# Swapping side chains on a nanobody against an interleukin-18-like protein

The target is an interleukin-18-like protein from Elasmobranchii, the sharks and rays, possibly a single domain of it: MIKNIYGEVLIAHRDGNAGPVPIFDHRTFAEQTGNDSTNFNLVLYRTQLLKRMPRGIPIVFQIKVAGSDYHMYCTEEGDRKVVKFKEGSAPKNVEDNMKNIIFYQQTFDNTYSQFESAWALGWFLCTEVANRSHILGLKKVEKNQDEMIAVGLENVQ

The binder is a 119-residue nanobody, which starts as: QVQLVESGGGLVQPGGSLRLSCAASGSISSIRIMGWYRQAPGEQRESVASMAKTGKPHYADSVKGRFTISRDNAKNTVALQMNSLKPEDTAVYYCHASLSIGGNASSYWGQGTQVTVSS

Modelled complex:
């Protein structure tokens, strides 16, 4: 499971016939429906050029929702950078034109990681406040450390 | 291993103000973020405001500009100043803390304090 600084679980939430969306919620009933999933798999990619990994280990977030495989990707909607799911499993190999699905796993502190988008360097996966809920988004980190980009990885209970 | 004790709820007229306070005790060195959630009857619990040790405060859109969260790290307390209260702010308000223990994030909740805004 993936958790944020609030202790909320990242959920691939499917509403109707649209593809899943990444939301954060406290573990209530999200894991109880066939339309939701919390069982993310991080696919790690080994580069032959380990000398060029100053940003961390490149990974893809993969999850199965209602029998279909999805992976996380970054894109723009208007002037905002957003995180979405694309149908399909993580590719066997990654190439330069796949930066939008690649995240660099880095240390945030002793408990949490942070995930920098390869597509938008300096932008990190974060918890966003949206209306009355929390969603997964992207945030540019300037100078101060920001707890909103802290992401915890937990093994299955 | 954290206990959260809330105070300051009550009945207030529309346009009035209340100040909620929450004190944390126990394994408080592990607390990463504190904040307030609220739940009205028949609704899901929703985030209201939160603040990490070193970060900026965060607010739900519905309370932004009216509510102010503050955190006293020396006393391990968090307060919510609620101004310009509206009937739709009526709810049970819960103090929340998220902790890092053993590489895992854990949530702790207060018992809740009722806020009622009515004419």
């Amino acid at each position: 499971m993936i958790k944020n600084i609030y202790g909320e679980v990242l959920i691939a939430h499917r509403d109707g016939n649209a593809g899943p969306v990444p939301i954060f919620d406290h573990r209530t009933f999200a894991e109880q429906t066939g339309n939701d999933s919390t069982n993310f798999n991080l696919v790690l990619y080994r580069t032959q050029l380990l000398k060029r990994m100053p940003r961390g280990i490149p990974i893809v977030f993969q999850i199965k929702v209602a029998g279909s495989d999805y992976h996380m990707y970054c894109t723009e909607e208007g002037d905002r950078k957003v995180v979405k799911f694309k149908e399909g499993s993580a590719p066997k190999n990654v190439e330069d034109n796949m930066k939008n699905i690649i995240f660099y796993q880095q240390t945030f502190d002793n408990t949490y990681s942070q995930f920098e988008s390869a597509w938008a360097l300096g932008w990190f996966l974060c918890t966003e406040v949206a209306n009355r809920s929390h969603i997964l988004g992207l945030k540019k980190v300037e100078k101060n450390q920001d707890e909103m980009i802290a992401v915890g990885l937990e093994n299955v209970q | 291993q954290v206990q959260l004790v809330e105070s300051g709820g009550g009945l207030v007229q529309p346009g009035g103000s209340l100040r909620l306070s929450c004190a944390a005790s126990g394994s408080i060195s592990s607390i990463r973020i504190m904040g307030w959630y609220r739940q009205a009857p028949g609704e899901q619990r929703e985030s209201v405001a939160s603040m990490a040790k070193t970060g900026k405060p965060h607010y739900a859109d519905s309370v932004k500009g009216r509510f102010t969260i503050s955190r006293d790290n020396a006393k391990n307390t968090v307060a919510l100043q609620m101004n310009s209260l509206k009937p739709e702010d009526t709810a049970v308000y819960y103090c929340h803390a998220s902790l890092s223990i053993g590489g895992n994030a854990s949530s702790y909740w207060g018992q809740g304090t009722q806020v009622t805004v009515s004419s």

The site on the target takes in the stretch from Lys3 to Glu8, His26, and a loop from Phe108 to Tyr112. Around these lie Val129, Arg132 and His134, a short helix carrying Glu147 and Met148, and a strand bearing Gly152 and Glu154. The nanobody meets this surface with its three CDR loops and part of its framework. Numbering is sequential along each chain and follows no antibody scheme.

Every structure and every change in binding here comes from computation, with nothing measured in the lab. Each mutant is built on the running best and compared with it.

## Ser98 to Ala

The binder's Ser98, in CDR3, hydrogen bonds to the backbone of the target's Ile5 and Gly7 and rests against Tyr6. On this prediction, swapping it for Ala would make binding weaker.

Ala still touches Tyr6, but the hydrogen bonds go, as does a backbone bond from the binder's Ala105 to the target's Lys3. The serine hydroxyl probably helps fasten CDR3 to this stretch. The starting design remains the running best.

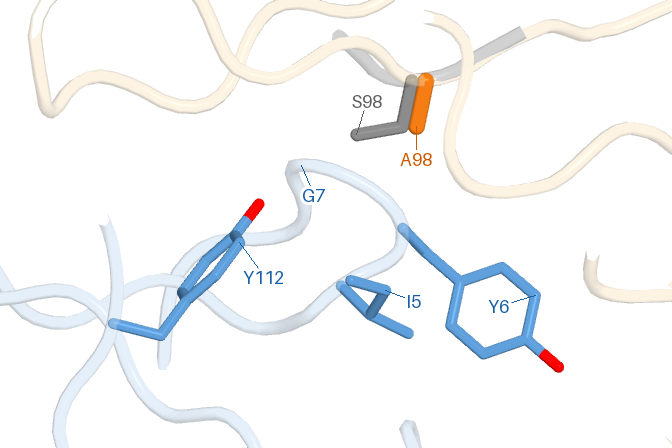
Ser98 to Ala beside the target's Ile5, Tyr6 and Gly7, with the old side chain in gray, the new one in orange and target residues in blue. Dashes in these pictures mark polar contacts in a single prediction; some don't hold up in repeat predictions, and the text doesn't count them.

## Leu99 to Phe and Ser100 to Arg

In CDR3, Leu99 has no lasting contact with the target, while Ser100 lies against the target's Thr111. With Phe and Arg in their places, the binder is predicted to underperform the running best.

Phe99 finds no steady partner either. Arg100 bonds to the backbone of Thr111, touches the target's Tyr112 and Gly152, and forms a salt bridge with Glu154. These added contacts don't explain the decline, and neither swap can be blamed alone. Both are dropped.

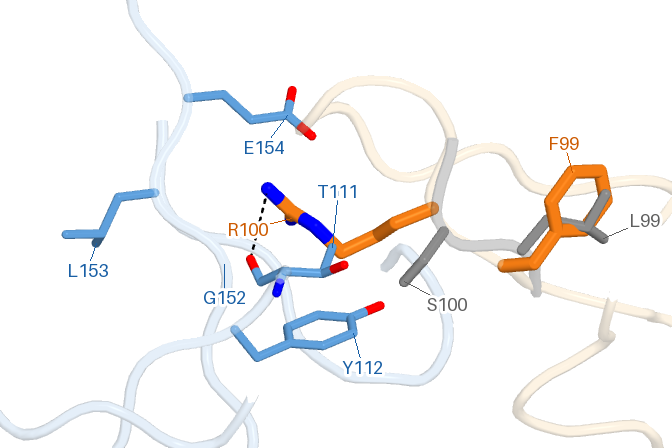
Leu99 to Phe and Ser100 to Arg, with the target's Thr111, Tyr112, Gly152 and Glu154.

## Gly103 to Asp

Gly103 in CDR3 only grazes the target's Thr111. If it became Asp, binding would probably be compromised.

Asp brushes the target's Asn110 and Thr111 without gaining a firm hold. One possible cost is bringing a negative charge toward a target loop that already carries Asp109. Gly stays.

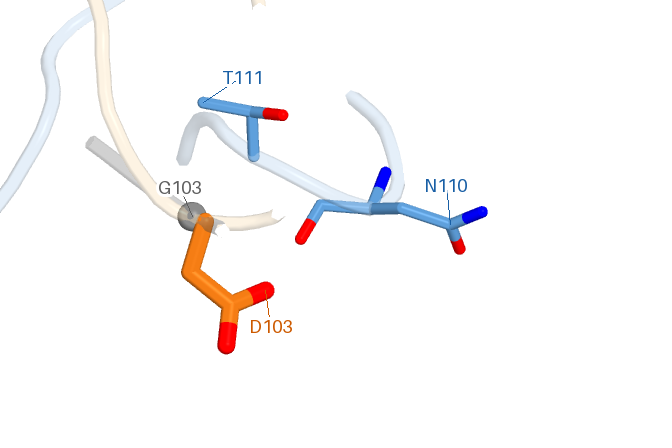
Gly103 to Asp near the target's Asn110 and Thr111.

## Ala52 to Ser

Ala52 in CDR2 sits against the target's Glu147. On this prediction, Ser would leave binding about the same.

Ser makes only faint contact with Glu147. Elsewhere, the binder's Lys56 gains a salt bridge to the target's Asp146, while the binder's Ala105 loses its backbone bond to Lys3. The changes may roughly cancel, and the swap is not kept.

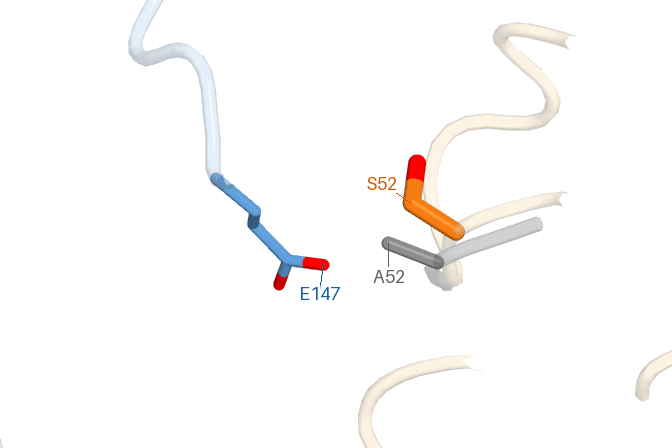
Ala52 to Ser next to the target's Glu147.

## Ile33 to Val and Leu99 to Met

Ile33 in CDR1 nestles against the target's Ile5 and Tyr6, whereas Leu99 has no steady partner. Carrying Val33 and Met99, the binder is predicted to fall far below the running best.

The mutant cannot be placed on the target with confidence, so there are no new contacts to read. Shortening Ile33 may loosen a hydrophobic fit, but Met99 could also disturb CDR3. Neither swap goes forward.

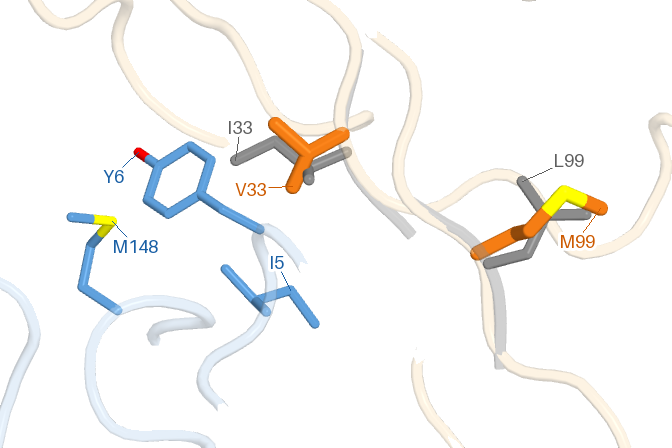
Ile33 to Val and Leu99 to Met, with the target's Ile5, Tyr6 and Met148.

## Arg32 to Leu

Arg32 in CDR1 lies along the target's Ile5 and Tyr112 and forms salt bridges with Asp109 and Glu147. If Leu replaced it, binding would probably suffer.

Again, no reliable bound arrangement emerges. Leu is hydrophobic but lacks arginine's reach and charge, which likely matter between these acidic residues. Arg32 stays.

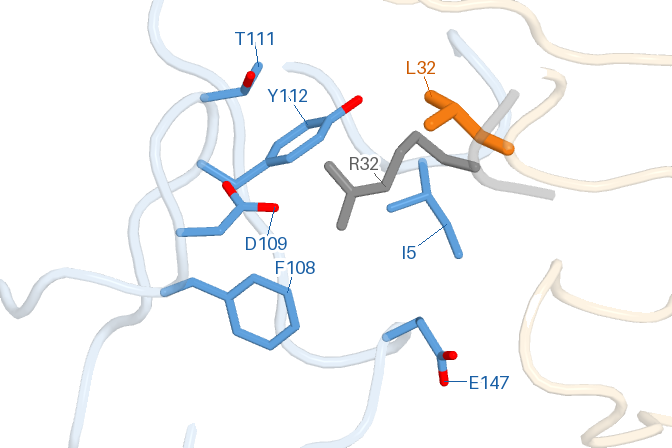
Arg32 to Leu among the target's Ile5, Asp109, Tyr112 and Glu147.

## Asn104 to Arg

Asn104 in CDR3 touches the target's Glu154. On this prediction, Arg would make binding stronger.

Arg keeps that contact and adds a salt bridge to Glu154. Pairing a positive side chain with an acid already within reach is the likely benefit. This mutant becomes the running best.

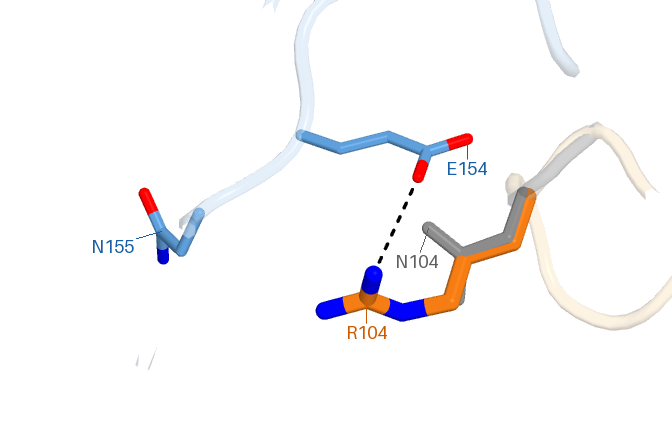
Asn104 to Arg beside the target's Glu154 and Asn155.

## Ser107 to Asn

In the running best, Ser107 of CDR3 hydrogen bonds to the target's His26 and to the backbone of Tyr6. With Asn there, the binder is predicted to underperform by a wide margin.

Asn trades those partners for the target's Gly7, touching it and bonding to its backbone. The binder's Ala105 also loses its backbone bond to Lys3, which suggests that the larger side chain shifts the loop in this design. The swap is discarded.

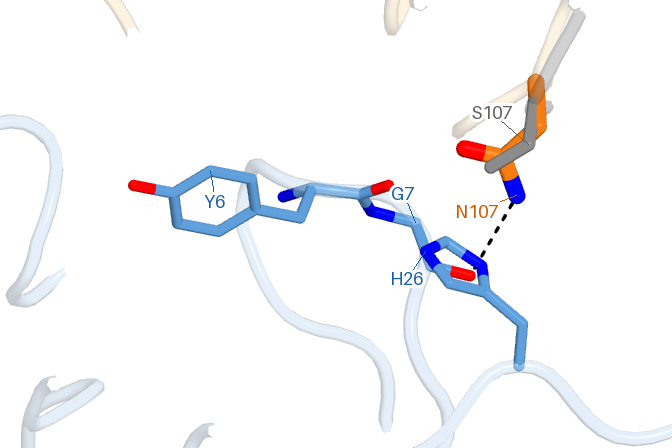
Ser107 to Asn with the target's Tyr6, Gly7 and His26.

## Ala105 to Ile and Ser107 to Arg

Ala105 in CDR3 makes backbone hydrogen bonds to the target's Lys3 and Glu154 and touches Tyr112. Ser107 holds the target's His26 and the Tyr6 backbone. If they became Ile and Arg respectively, binding would probably be severely compromised.

Ile105 keeps the backbone bonds and adds contact with the target's Lys3 and Thr111. Arg107 leans on Tyr6 and Gly7 without serine's hydrogen bonds. Nearby, the binder's Tyr37 loses its bond to the target's His26, His96 loses contact with that same residue, and Ser98 lets go of Gly7. Crowding by Arg107 is a plausible cause, though this pair cannot establish it. The running best is unchanged.

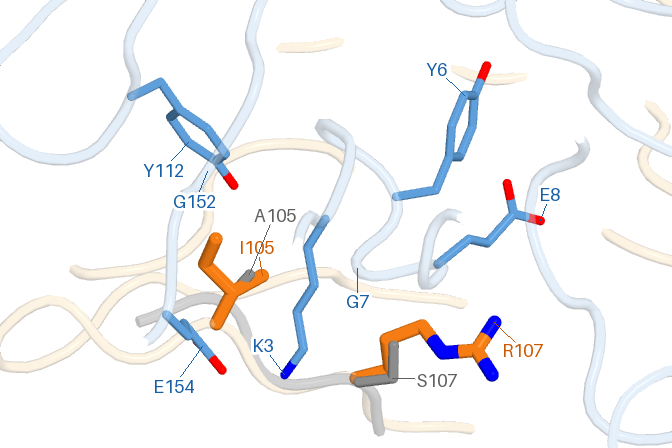
Ala105 to Ile and Ser107 to Arg, with the target's Lys3, Tyr6, Gly7, Tyr112 and Glu154.

## Ser98 to Val

The binder's Ser98 still bonds to the backbone of the target's Ile5 and Gly7, alongside Tyr6. On this prediction, Val would weaken binding.

Like Ala, Val keeps only the Tyr6 contact. The binder's His96 also parts from the target's His26, and Arg104 from Glu154. With two nonpolar replacements faring poorly, the hydroxyl looks like the useful feature, and Ser stays.

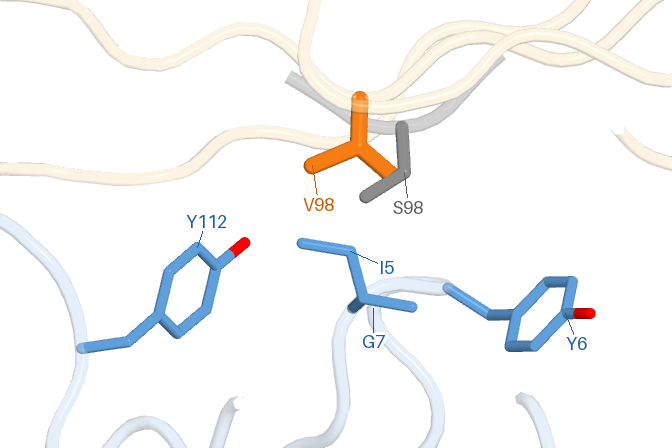
Ser98 to Val beside the target's Ile5, Tyr6 and Gly7.

## Ser50 to Glu

Ser50 in CDR2 touches the target's Tyr6 and hydrogen bonds to it. With Glu instead, the binder is predicted to do far worse than the running best.

The prediction yields no trustworthy placement. A longer, charged side chain probably fits badly in a space that suits a small hydroxyl. The swap is dropped.

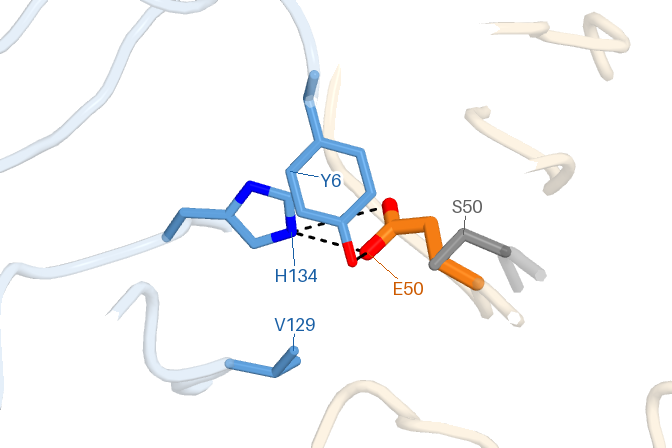
Ser50 to Glu near the target's Tyr6, Val129 and His134.

## Thr54 to Ser and Gly103 to Lys

Thr54 in CDR2 has no consistent target contact, and Gly103 just skims the target's Thr111 and Glu154. If they became Ser and Lys respectively, binding would probably improve.

Ser54 hydrogen bonds to the target's Glu147 through its side chain and backbone, although the binder's Arg32 gives up its salt bridge there. Lys103 bonds to the backbone of the target's Asn110, and the binder's Gly102 gains a backbone bond to Thr111. Lys may suit this acidic loop better than Asp did, but the credit can't be divided between the swaps. Both join the running best.

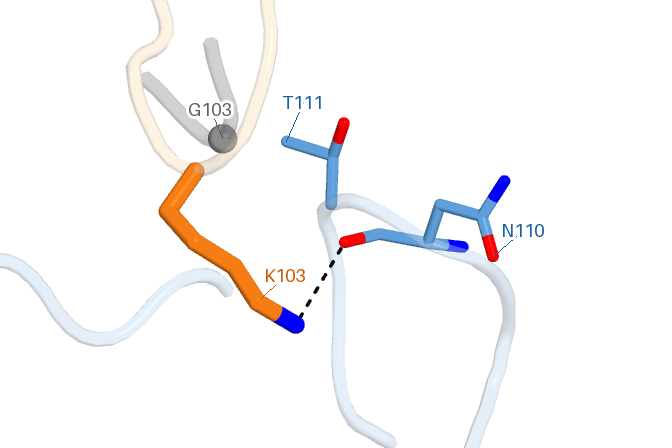
Gly103 to Lys with the target's Asn110 and Thr111.

## Ala105 to Ile

Here Ala105 changes alone, starting from its backbone bonds to the target's Lys3 and Glu154 and its contact with Tyr112. On this prediction, Ile would strengthen binding.

Ile preserves all of these and also presses against the target's Lys3 and Thr111, while the binder's Lys103 settles onto Thr111. The branched side chain seems to fill space that Ala left open. That casts more suspicion on Arg107 in the earlier pair, though the surrounding design has changed since. Ile105 is carried forward.

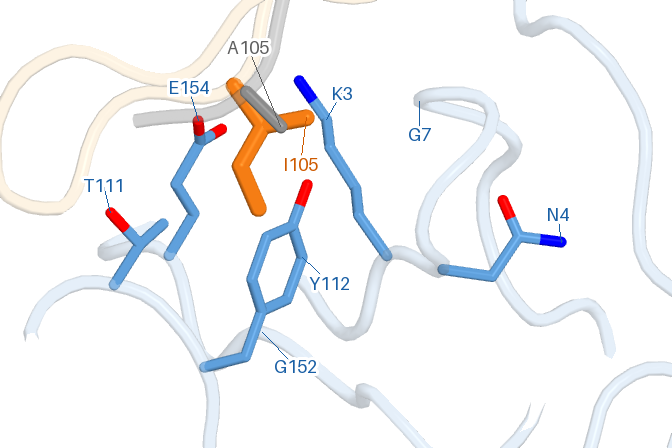
Ala105 to Ile among the target's Lys3, Thr111, Tyr112 and Glu154.

## Ala52 to Thr and His58 to Phe

In CDR2, Ala52 touches the target's Glu147 and His58 rests on Met148. With Thr52 and Phe58, the binder is predicted to perform much like the running best.

Thr stays against Glu147, and Phe reaches the target's Val129 as well as Met148. The binder's Ile105 picks up the target's Gly152, but Ser54 loses its backbone bond to Glu147. The extra packing may just offset that loss, and the pair is not kept.

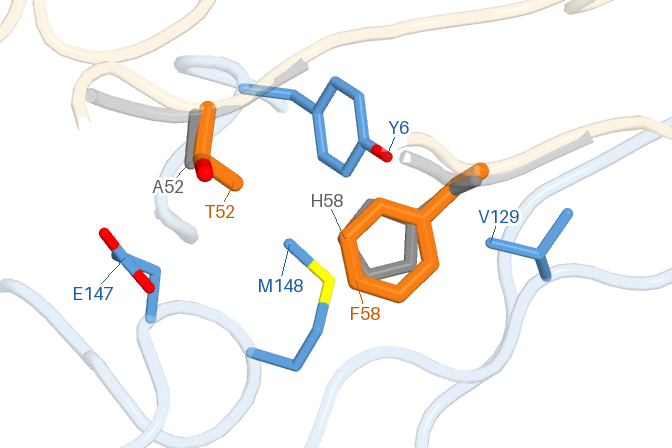
Ala52 to Thr and His58 to Phe, with the target's Val129, Glu147 and Met148.

## Ser107 to Asn, revisited

In the current running best, Ser107 bonds to the backbone of the target's Tyr6 but no longer to His26. If it became Asn now, binding would probably be little affected.

Asn again moves to the target's Gly7, this time with no losses elsewhere. Perhaps Ser has less to give up, or the newer swaps steady CDR3. The same swap can evidently fare very differently as a design changes. With nothing gained, Ser stays.

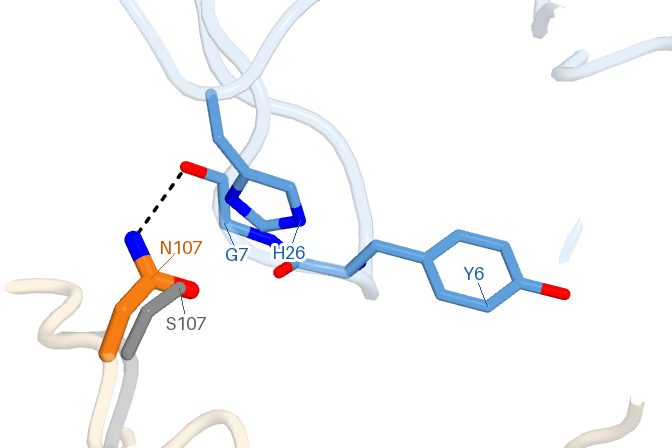
Ser107 to Asn with the target's Tyr6, Gly7 and His26.

## His96 to Pro

His96, at the base of CDR3, lies against the target's Tyr6 and His26 and bonds to the Tyr6 backbone. On this prediction, Pro would make binding much weaker.

Pro holds no lasting contact. The binder's Ile105 gains the target's Gly152, but Ser54 loses its hydrogen bonds to Glu147. Proline cannot donate a hydrogen bond and may also distort the base of the loop. His96 stays.

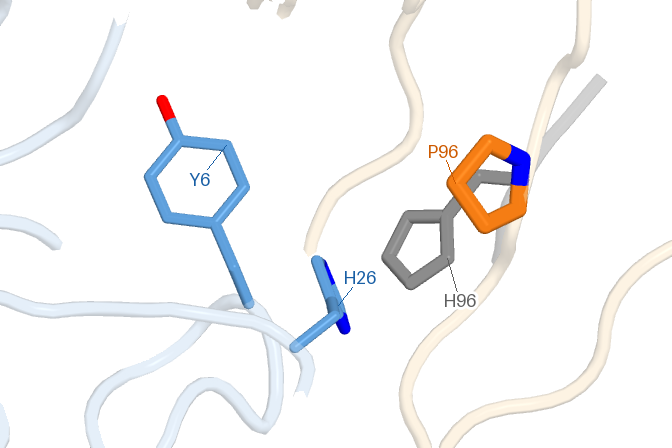
His96 to Pro beside the target's Tyr6 and His26.

## The final design and what the target favors

The best design overall carries Thr54 to Ser, Gly103 to Lys, Asn104 to Arg and Ala105 to Ile. It is predicted to bind far better than the start, with a confidently modelled interface.

Its sequence is: QVQLVESGGGLVQPGGSLRLSCAASGSISSIRIMGWYRQAPGEQRESVASMAKSGKPHYADSVKGRFTISRDNAKNTVALQMNSLKPEDTAVYYCHASLSIGKRISSYWGQGTQVTVSS

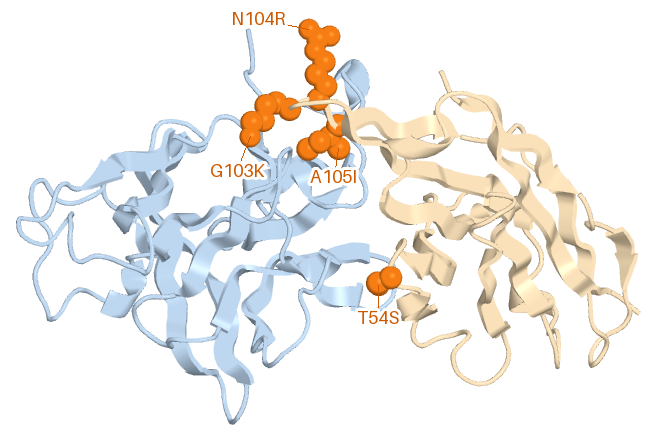
The final complex, with the target in pale blue, the binder in pale orange and the side chains that differ from the start as orange spheres.

The predictions favor a close fit around the target's Ile5, Tyr6, Gly7 and His26. On the binder, that means small hydroxyls at Ser50 and Ser98, a ring that can hydrogen bond at His96, and probably the hydrophobic Ile33. Ser is the safest choice at 107, where Asn is tolerated in only one setting. The framework contributes too, with Tyr37 and Trp109 on the target's His26, Ser47 on His134, and Glu43 and Glu46 on Arg132, though none of these was varied.

Around that core, the predictions favor the binder's Arg32 facing the target's Asp109, and a branched hydrophobic side chain at 105 against Lys3, Thr111 and Tyr112. Ser54 and Lys103 help as a pair, bonding to the target's Glu147 and Asn110. Arg104 helps when introduced, although its bridge to Glu154 does not persist in the final model. Binder positions 52 and 58 accept the modest changes tried.

The predictions argue against nonpolar swaps at binder positions 32 and 98, acids at 50 and 103, proline at 96, and probably arginine at 107. Extra contacts alone are no guarantee, and the surest gains add to the interface while leaving its hold on the target's Tyr6 intact.